The target is the bacterial hydroxyphenylacetyl-CoA thioesterase PaaI.

Target sequence: MSEKEALRIAEFMRQHDQVAVWLGVEILEVRPGYARLAMTVREDMLNAAGVCQGGVTFSLADFAFAVAANSHGRVALAVSAQIYYPSAARLGDRLVAEAREINLTEKAGIYEVEVRREEGPLVAFFTGQVVRRPDSFPLP

Starting binder: SESERAAEAQERLFAANFSFLAANKGNPEANAAFDELLDEFLGLTEPEIIARFGSLSGYLRAFLRAVRRLQREFR

Predicted complex (target, then binder):
Amino acid sequence: MSEKEALRIAEFMRQHDQVAVWLGVEILEVRPGYARLAMTVREDMLNAAGVCQGGVTFSLADFAFAVAANSHGRVALAVSAQIYYPSAARLGDRLVAEAREINLTEKAGIYEVEVRREEGPLVAFFTGQVVRRPDSFPLP
Amino acid sequence: SESERAAEAQERLFAANFSFLAANKGNPEANAAFDELLDEFLGLTEPEIIARFGSLSGYLRAFLRAVRRLQREFR
Repeated sequence: MSEKEALRIAEFMRQHDQVAVWLGVEILEVRPGYARLAMTVREDMLNAAGVCQGGVTFSLADFAFAVAANSHGRVALAVSAQIYYPSAARLGDRLVAEAREINLTEKAGIYEVEVRREEGPLVAFFTGQVVRRPDSFPLP
Repeated sequence: SESERAAEAQERLFAANFSFLAANKGNPEANAAFDELLDEFLGLTEPEIIARFGSLSGYLRAFLRAVRRLQREFR
């Protein structure tokens, strides 16, 4: 699968995933099995303690995971994920999520996602597993 | 309790799947073996899980045992 095709899939997902639209995801780099995305923490993303809600950070990591997993042109569906939150993100922080494929088989894939503040510490560490369907990713 | 057994099995299965696939990156025989194992365990309905494994935790533990067998085979 080419980088051009991987990017086409990522851009389609960014435009049509209503969660990604709400997050304001920006694609920085996409290759087969790899995605680097960014977002900026907004006021409507803060929890009662005034820091970025953990679910928002999870959603960014999960989307980066999904982009990386679907980048090969076949539908990939998440079956499990875990996340660890070493530090908090705050209003105005630019978060960069980097998803890397660790292995890909005919039917499965595993991924790691690091979410970092730009020029800052690790905000989240996400690991996930997908199963791959035989179906091609549905591009128009 | 059943909830505790299920939670423990789920955690261990996640770790075993991830470890096996990570350790065997670039090994087509190991990858194919894992794919065959998925055919056995994924796509089952709840009645099928109960009939074959007795419970969710029984299913998860059986799945875990199968992955650990592969880990030993491809050590």

Every structure and binding outcome here is a prediction from a modelled interface, not a measurement.

## Mutant 1: position 75

The binder gets glutamine in place of Arg75, its last residue, which makes no lasting contact with the target. Does it become less sticky?

Prediction: No, it is about equally sticky, and the starting design remains our reference, the best so far. Gln75 also stays clear of the target, which probably explains the tie.

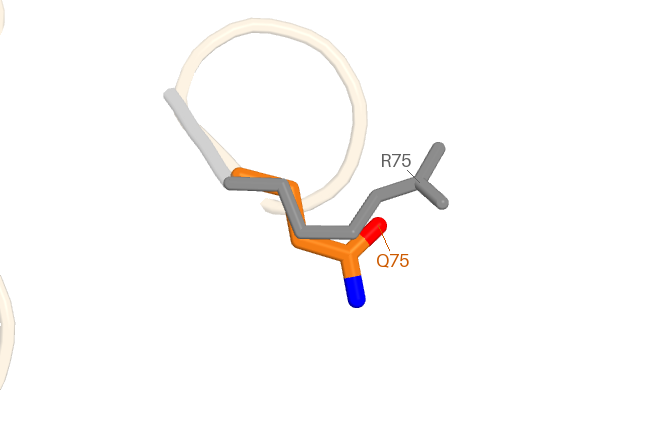
Glutamine in place of Arg75, with the old side chain gray and the new orange; target residues, blue in other close-ups, are too distant to appear. Throughout, dashed lines are the polar contacts of just the one model drawn; the text goes by what most predictions agree on, which may be fewer bonds.

## Mutant 2: positions 14 and 35

In the binder's first helix, Phe14 rests against target Ser80, Ala81, Gln82, Thr127 and Gln129. In its second, Asp35 hydrogen-bonds to target Thr105 and the backbone of Glu106 and Lys107. Could valine in place of Phe14, with glycine in place of Asp35, boost binding?

Prediction: No, binding likely falls sharply. No reliable bound arrangement emerges. Valine offers less surface and glycine has no side chain to form hydrogen bonds, so either may be responsible.

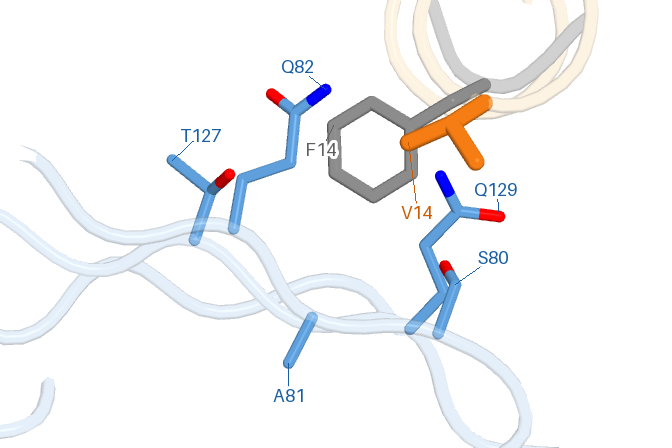
Valine in place of Phe14, beside target Ser80, Gln82 and Thr127.

## Mutant 3: position 18

Phe18, in the binder's first helix, lies against target Ile110 and Thr127. With arginine in place of Phe18, is affinity lost or gained relative to the reference?

Prediction: Affinity is lost. Arg18 keeps Thr127 and forms a salt bridge with target Glu112, but leaves Ile110, while binder Phe14 loses target Ala81 and Thr127. The charge pair apparently cannot repay the lost nonpolar packing.

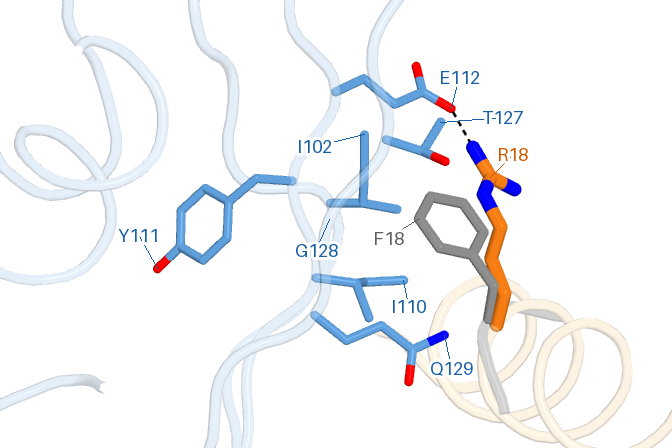
Arginine in place of Phe18, with target Ile110, Glu112 and Thr127.

## Mutant 4: position 14

Consider histidine in place of Phe14, the binder ring spanning the target strands around Ser80 and Thr127. Does this mutant retain less affinity than the reference?

Prediction: No, it holds more and becomes the reference. His14 keeps most of the packing and adds hydrogen bonds to target Ser80 and Thr127. Binder Phe18 also reaches target Ile102, and binder Leu38 reaches target Ala108. A flat ring with polar nitrogens seems well suited to this hydroxyl-bearing patch.

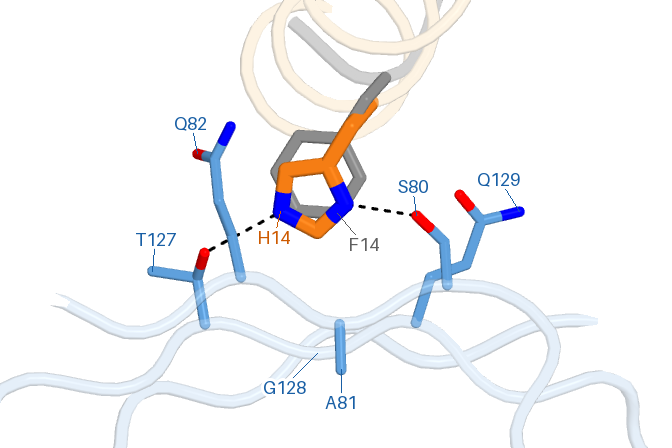
Histidine in place of Phe14, among target Ser80, Gln82, Thr127 and Gln129.

## Mutant 5: positions 14 and 18

Binder His14 now bonds to target Ser80 and Thr127, while binder Phe18 touches target Ile102, Ile110, Tyr111, Glu112 and Thr127. With glutamine in place of His14 and arginine in place of Phe18, does the binder become less sticky?

Prediction: Yes, far less sticky. Gln14 touches Ser80 and has a backbone hydrogen bond with target Gln129, but lacks histidine's bonds. Arg18 pairs with Glu112 and leaves the isoleucines. Losing the rings probably costs packing at both sites.

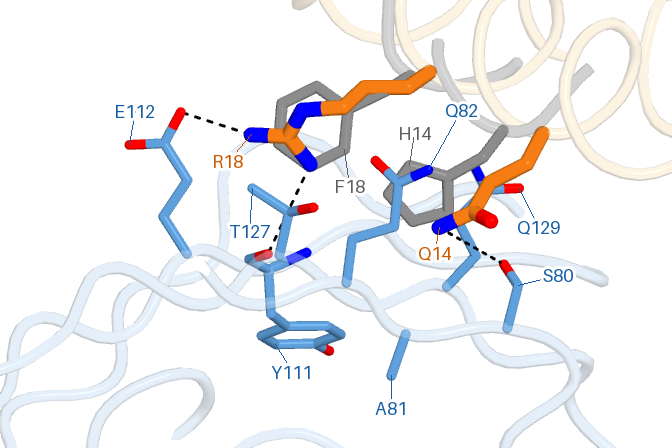
Glutamine in place of His14 and arginine in place of Phe18, with target Ser80, Glu112 and Thr127.

## Mutant 6: positions 35 and 39

Binder Asp35 grips the target loop from Thr105 to Lys107, and Asp39, a helical turn along, forms a salt bridge with that lysine. Could serine in place of Asp35 and glutamate in place of Asp39 strengthen binding?

Prediction: No, they likely weaken it greatly. The binder cannot be placed with confidence, so contacts offer no explanation. Glutamate keeps the charge, which makes serine the likelier suspect, but neither edit is tested alone.

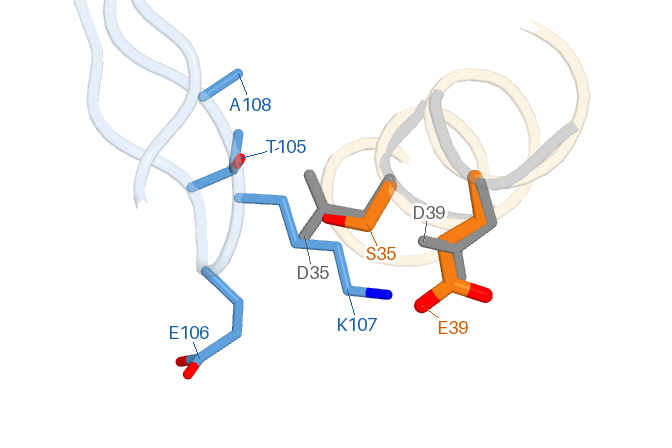
Serine in place of Asp35 and glutamate in place of Asp39, overlaid on the reference pose beside target Thr105 to Ala108.

## Mutant 7: positions 14 and 18

Take phenylalanine in place of His14, the partner of target Ser80 and Thr127, and valine in place of Phe18, which covers target Ile102 and Ile110. Does the binder lose or gain affinity?

Prediction: It loses a great deal. Phe14 packs without histidine's hydrogen bonds, and Val18 reaches only Thr127. The first edit undoes an earlier gain, and the small valine probably adds to the cost.

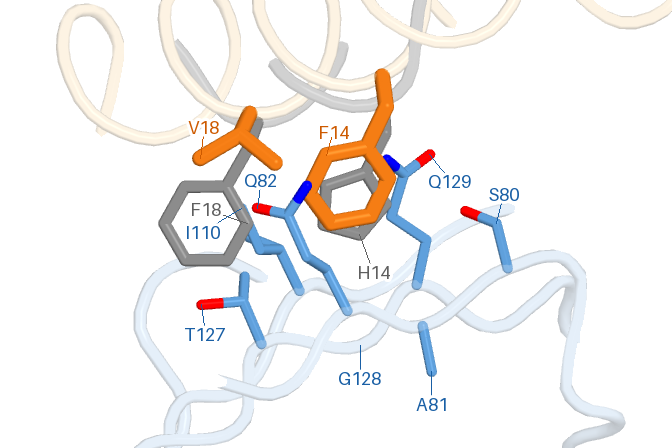
Phenylalanine in place of His14 and valine in place of Phe18, with target Ser80, Ile110 and Thr127.

## Mutant 8: position 34

Phe34, in the binder's second helix, sits against target Ala108. With glutamine in place of Phe34, does the binder retain less affinity?

Prediction: Yes, it retains less. Gln34 only grazes target Gln129, and binder Asn17, Phe18 and Leu38 each lose an interaction. The ring may both cover the nonpolar alanine and brace its neighbours.

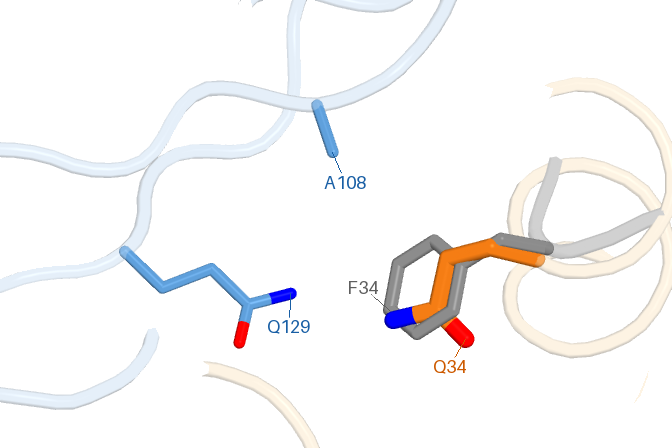
Glutamine in place of Phe34, near target Ala108 and Gln129.

## Mutant 9: positions 17 and 25

Asn17, in the binder's first helix, hydrogen-bonds to target Gln129, and Lys25, in the following loop, touches target Asn103. Do tyrosine in place of Asn17 and leucine in place of Lys25 make the binder less sticky?

Prediction: Yes, much less sticky. Tyr17 meets target Ile110 and Gln129 without the hydrogen bond, while Leu25 still touches Asn103. Binder His14, Leu38 and Asp39 lose some packing, perhaps because the bulky tyrosine shifts the fit, though leucine may contribute.

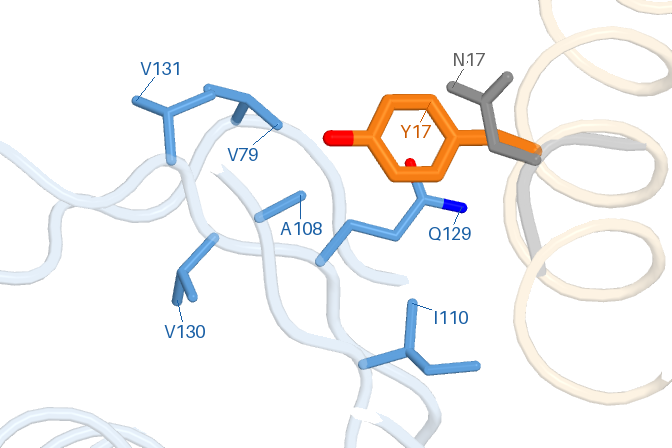
Tyrosine in place of Asn17, with target Ile110 and Gln129.

## Mutant 10: positions 14 and 39

Here we have asparagine in place of His14, which bonds to target Ser80 and Thr127, and tryptophan in place of Asp39, which pairs with target Lys107. Could these edits boost binding?

Prediction: No, they likely reduce it steeply. Asn14 merely brushes Ser80, Trp39 leans on Lys107 with no salt bridge, and binder Asn17 lets go of target Gln129. Both helices appear to lose polar anchoring.

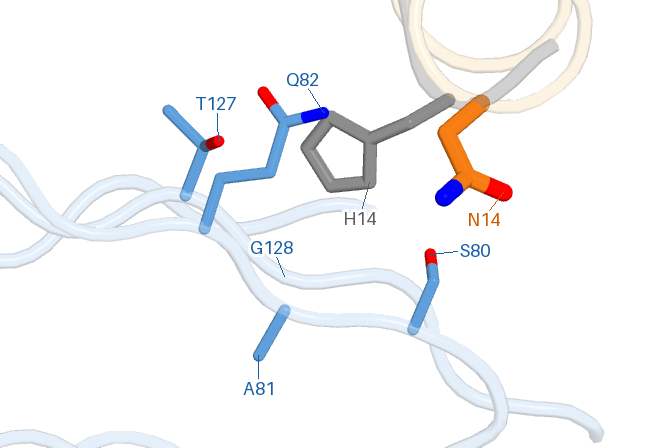
Asparagine in place of His14, beside target Ser80, Gln82 and Thr127.

## Mutant 11: positions 17 and 21

Binder Asn17 bonds to target Gln129. Leu21, on the same helix, touches target Ile110 and has a backbone hydrogen bond with target Asn103. With threonine in place of Asn17 and histidine in place of Leu21, does affinity fall or rise?

Prediction: It rises, and both edits join the reference. Thr17 rests against Gln129, while His21 hydrogen-bonds to Asn103 and packs against it and Ile110. Binder Gly26 gains a backbone hydrogen bond with Asn103 as binder Lys25 leaves it. Better engagement of that asparagine may explain the gain, but neither edit can be credited alone.

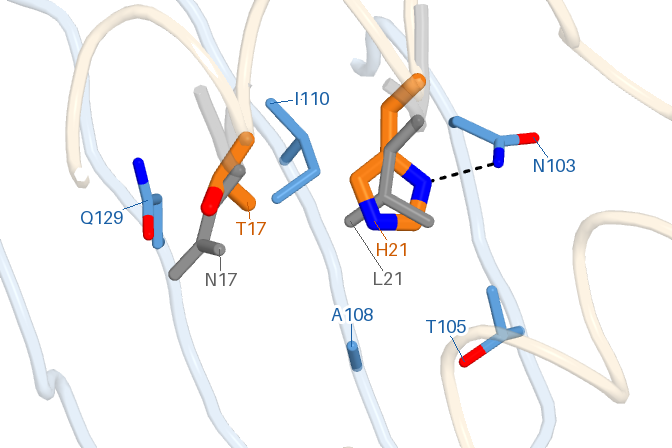
Threonine in place of Asn17 and histidine in place of Leu21, with target Asn103, Ile110 and Gln129.

## Mutant 12: position 38

Leu38, in the binder's second helix, now lies against target Lys107. Does a mutant with arginine in place of Leu38 retain less affinity than the reference?

Prediction: Yes, far less. Its placement on the target is uncertain. A plausible cause is that a positive charge replaces nonpolar packing right beside a positive lysine.

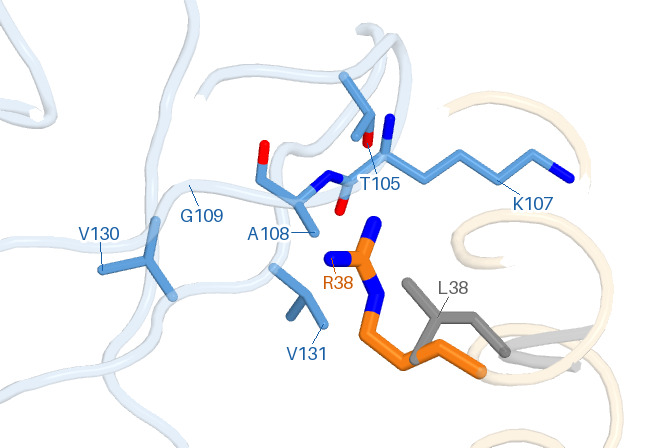
Arginine in place of Leu38, overlaid on the reference pose near target Lys107, Ala108 and Val131.

## Mutant 13: positions 42 and 47

Leu42, in a binder loop, just skims target Val131, and Pro47, in the third helix, has no stable target contact. With glutamate in place of each, is the binder less sticky?

Prediction: No, it is stickier, and both edits are carried forward. Glu42 settles against Val131, while Glu47 stays off the interface. These contacts hardly explain the gain, and either edit could supply it.

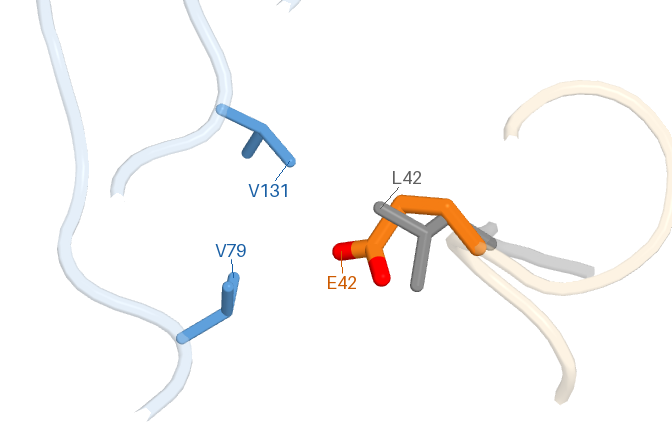
Glutamate in place of Leu42, with target Val79 and Val131.

## Mutant 14: positions 31 and 39

On the binder's second helix, Asn31 hydrogen-bonds to target Asn103 and touches target Thr105, while Asp39 pairs with target Lys107. Could aspartate in place of Asn31 and histidine in place of Asp39 improve binding?

Prediction: No, binding likely drops a long way. Asp31 keeps the same contacts, but His39 scarcely reaches Lys107, and binder Lys25 loses target Ile102. The missing salt bridge is a reasonable suspect, though the new charge at 31 may also cost.

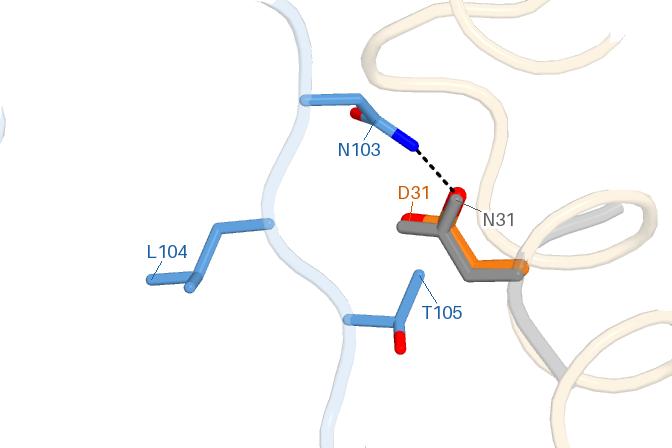
Aspartate in place of Asn31, beside target Asn103, Leu104 and Thr105.

## Mutant 15: positions 14 and 31

Binder His14 now hydrogen-bonds to target Ser80, Thr127 and Gln129, and binder Asn31 to target Asn103. With tryptophan in place of His14 and glutamate in place of Asn31, is affinity lost or gained?

Prediction: Much is lost. Trp14 still bonds to Thr127 and reaches target Ile110, but leaves Ser80 and Gln129. Glu31 touches target Thr105 without bonding to Asn103. Both side chains may be too large for the original hydrogen-bond geometry.

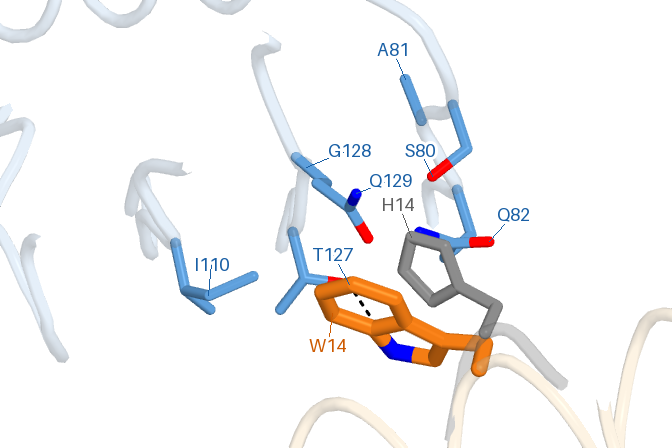
Tryptophan in place of His14, among target Ser80, Gln82, Ile110 and Thr127.

## Mutant 16: positions 14 and 18

Consider valine in place of His14, bonded to target Ser80, Thr127 and Gln129, and leucine in place of Phe18, which covers target Ile102, Ile110 and Thr127. Does the binder retain less affinity?

Prediction: Yes, it retains less. Val14 makes only glancing contacts, and Leu18 keeps just Ile102. These smaller branched side chains seem to cover the strands less well than the rings they replace.

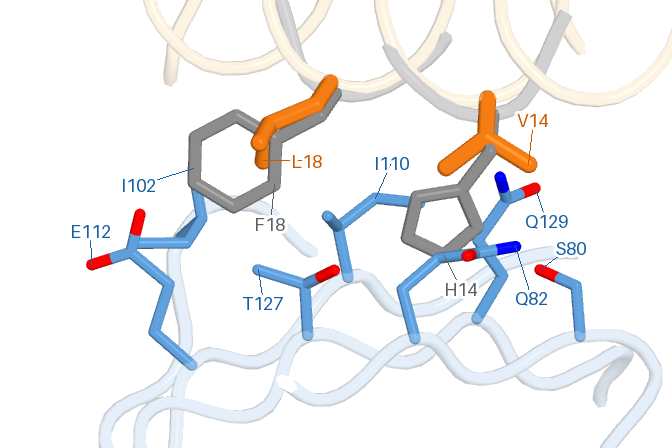
Valine in place of His14 and leucine in place of Phe18, with target Ser80, Ile102, Ile110 and Gln129.

## What the predictions favor

The best design is mutant 13, predicted to bind far better than the start, with a confidently modelled interface. It carries His14, Thr17, His21, Glu42 and Glu47.

Final binder: SESERAAEAQERLHAATFSFHAANKGNPEANAAFDELLDEFEGLTEEEIIARFGSLSGYLRAFLRAVRRLQREFR

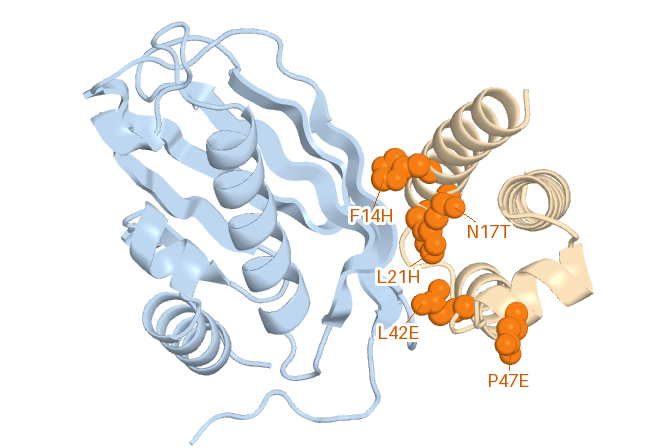
The whole final complex, target pale blue and binder pale orange, with side chains that differ from the start as orange spheres.

On the binder's first helix, the predictions favor rings matched to the target's strands. Position 14 does best with histidine, which packs while hydrogen-bonding to target Ser80, Thr127 and Gln129; this is the only gain traced to a single edit. Position 18 favors phenylalanine over target Ile102 and Ile110. Binder Thr17 and His21 are favored as a pair, facing target Gln129 and Asn103.

On the second helix, the predictions favor keeping nonpolar Phe34 and Leu38 against target Ala108 and Lys107. They also favor binder Asn31 for target Asn103, binder Asp35 for the target loop's backbone and binder Asp39 for the lysine's charge, although that evidence comes from paired edits, as does the support for binder Glu42 and Glu47.

The clearest things to avoid are arginine at 18 or 38 and glutamine at 34. Combinations that shrink Phe18, replace His14, put tyrosine at 17 or remove the aspartates at 35 or 39 are also predicted to weaken binding.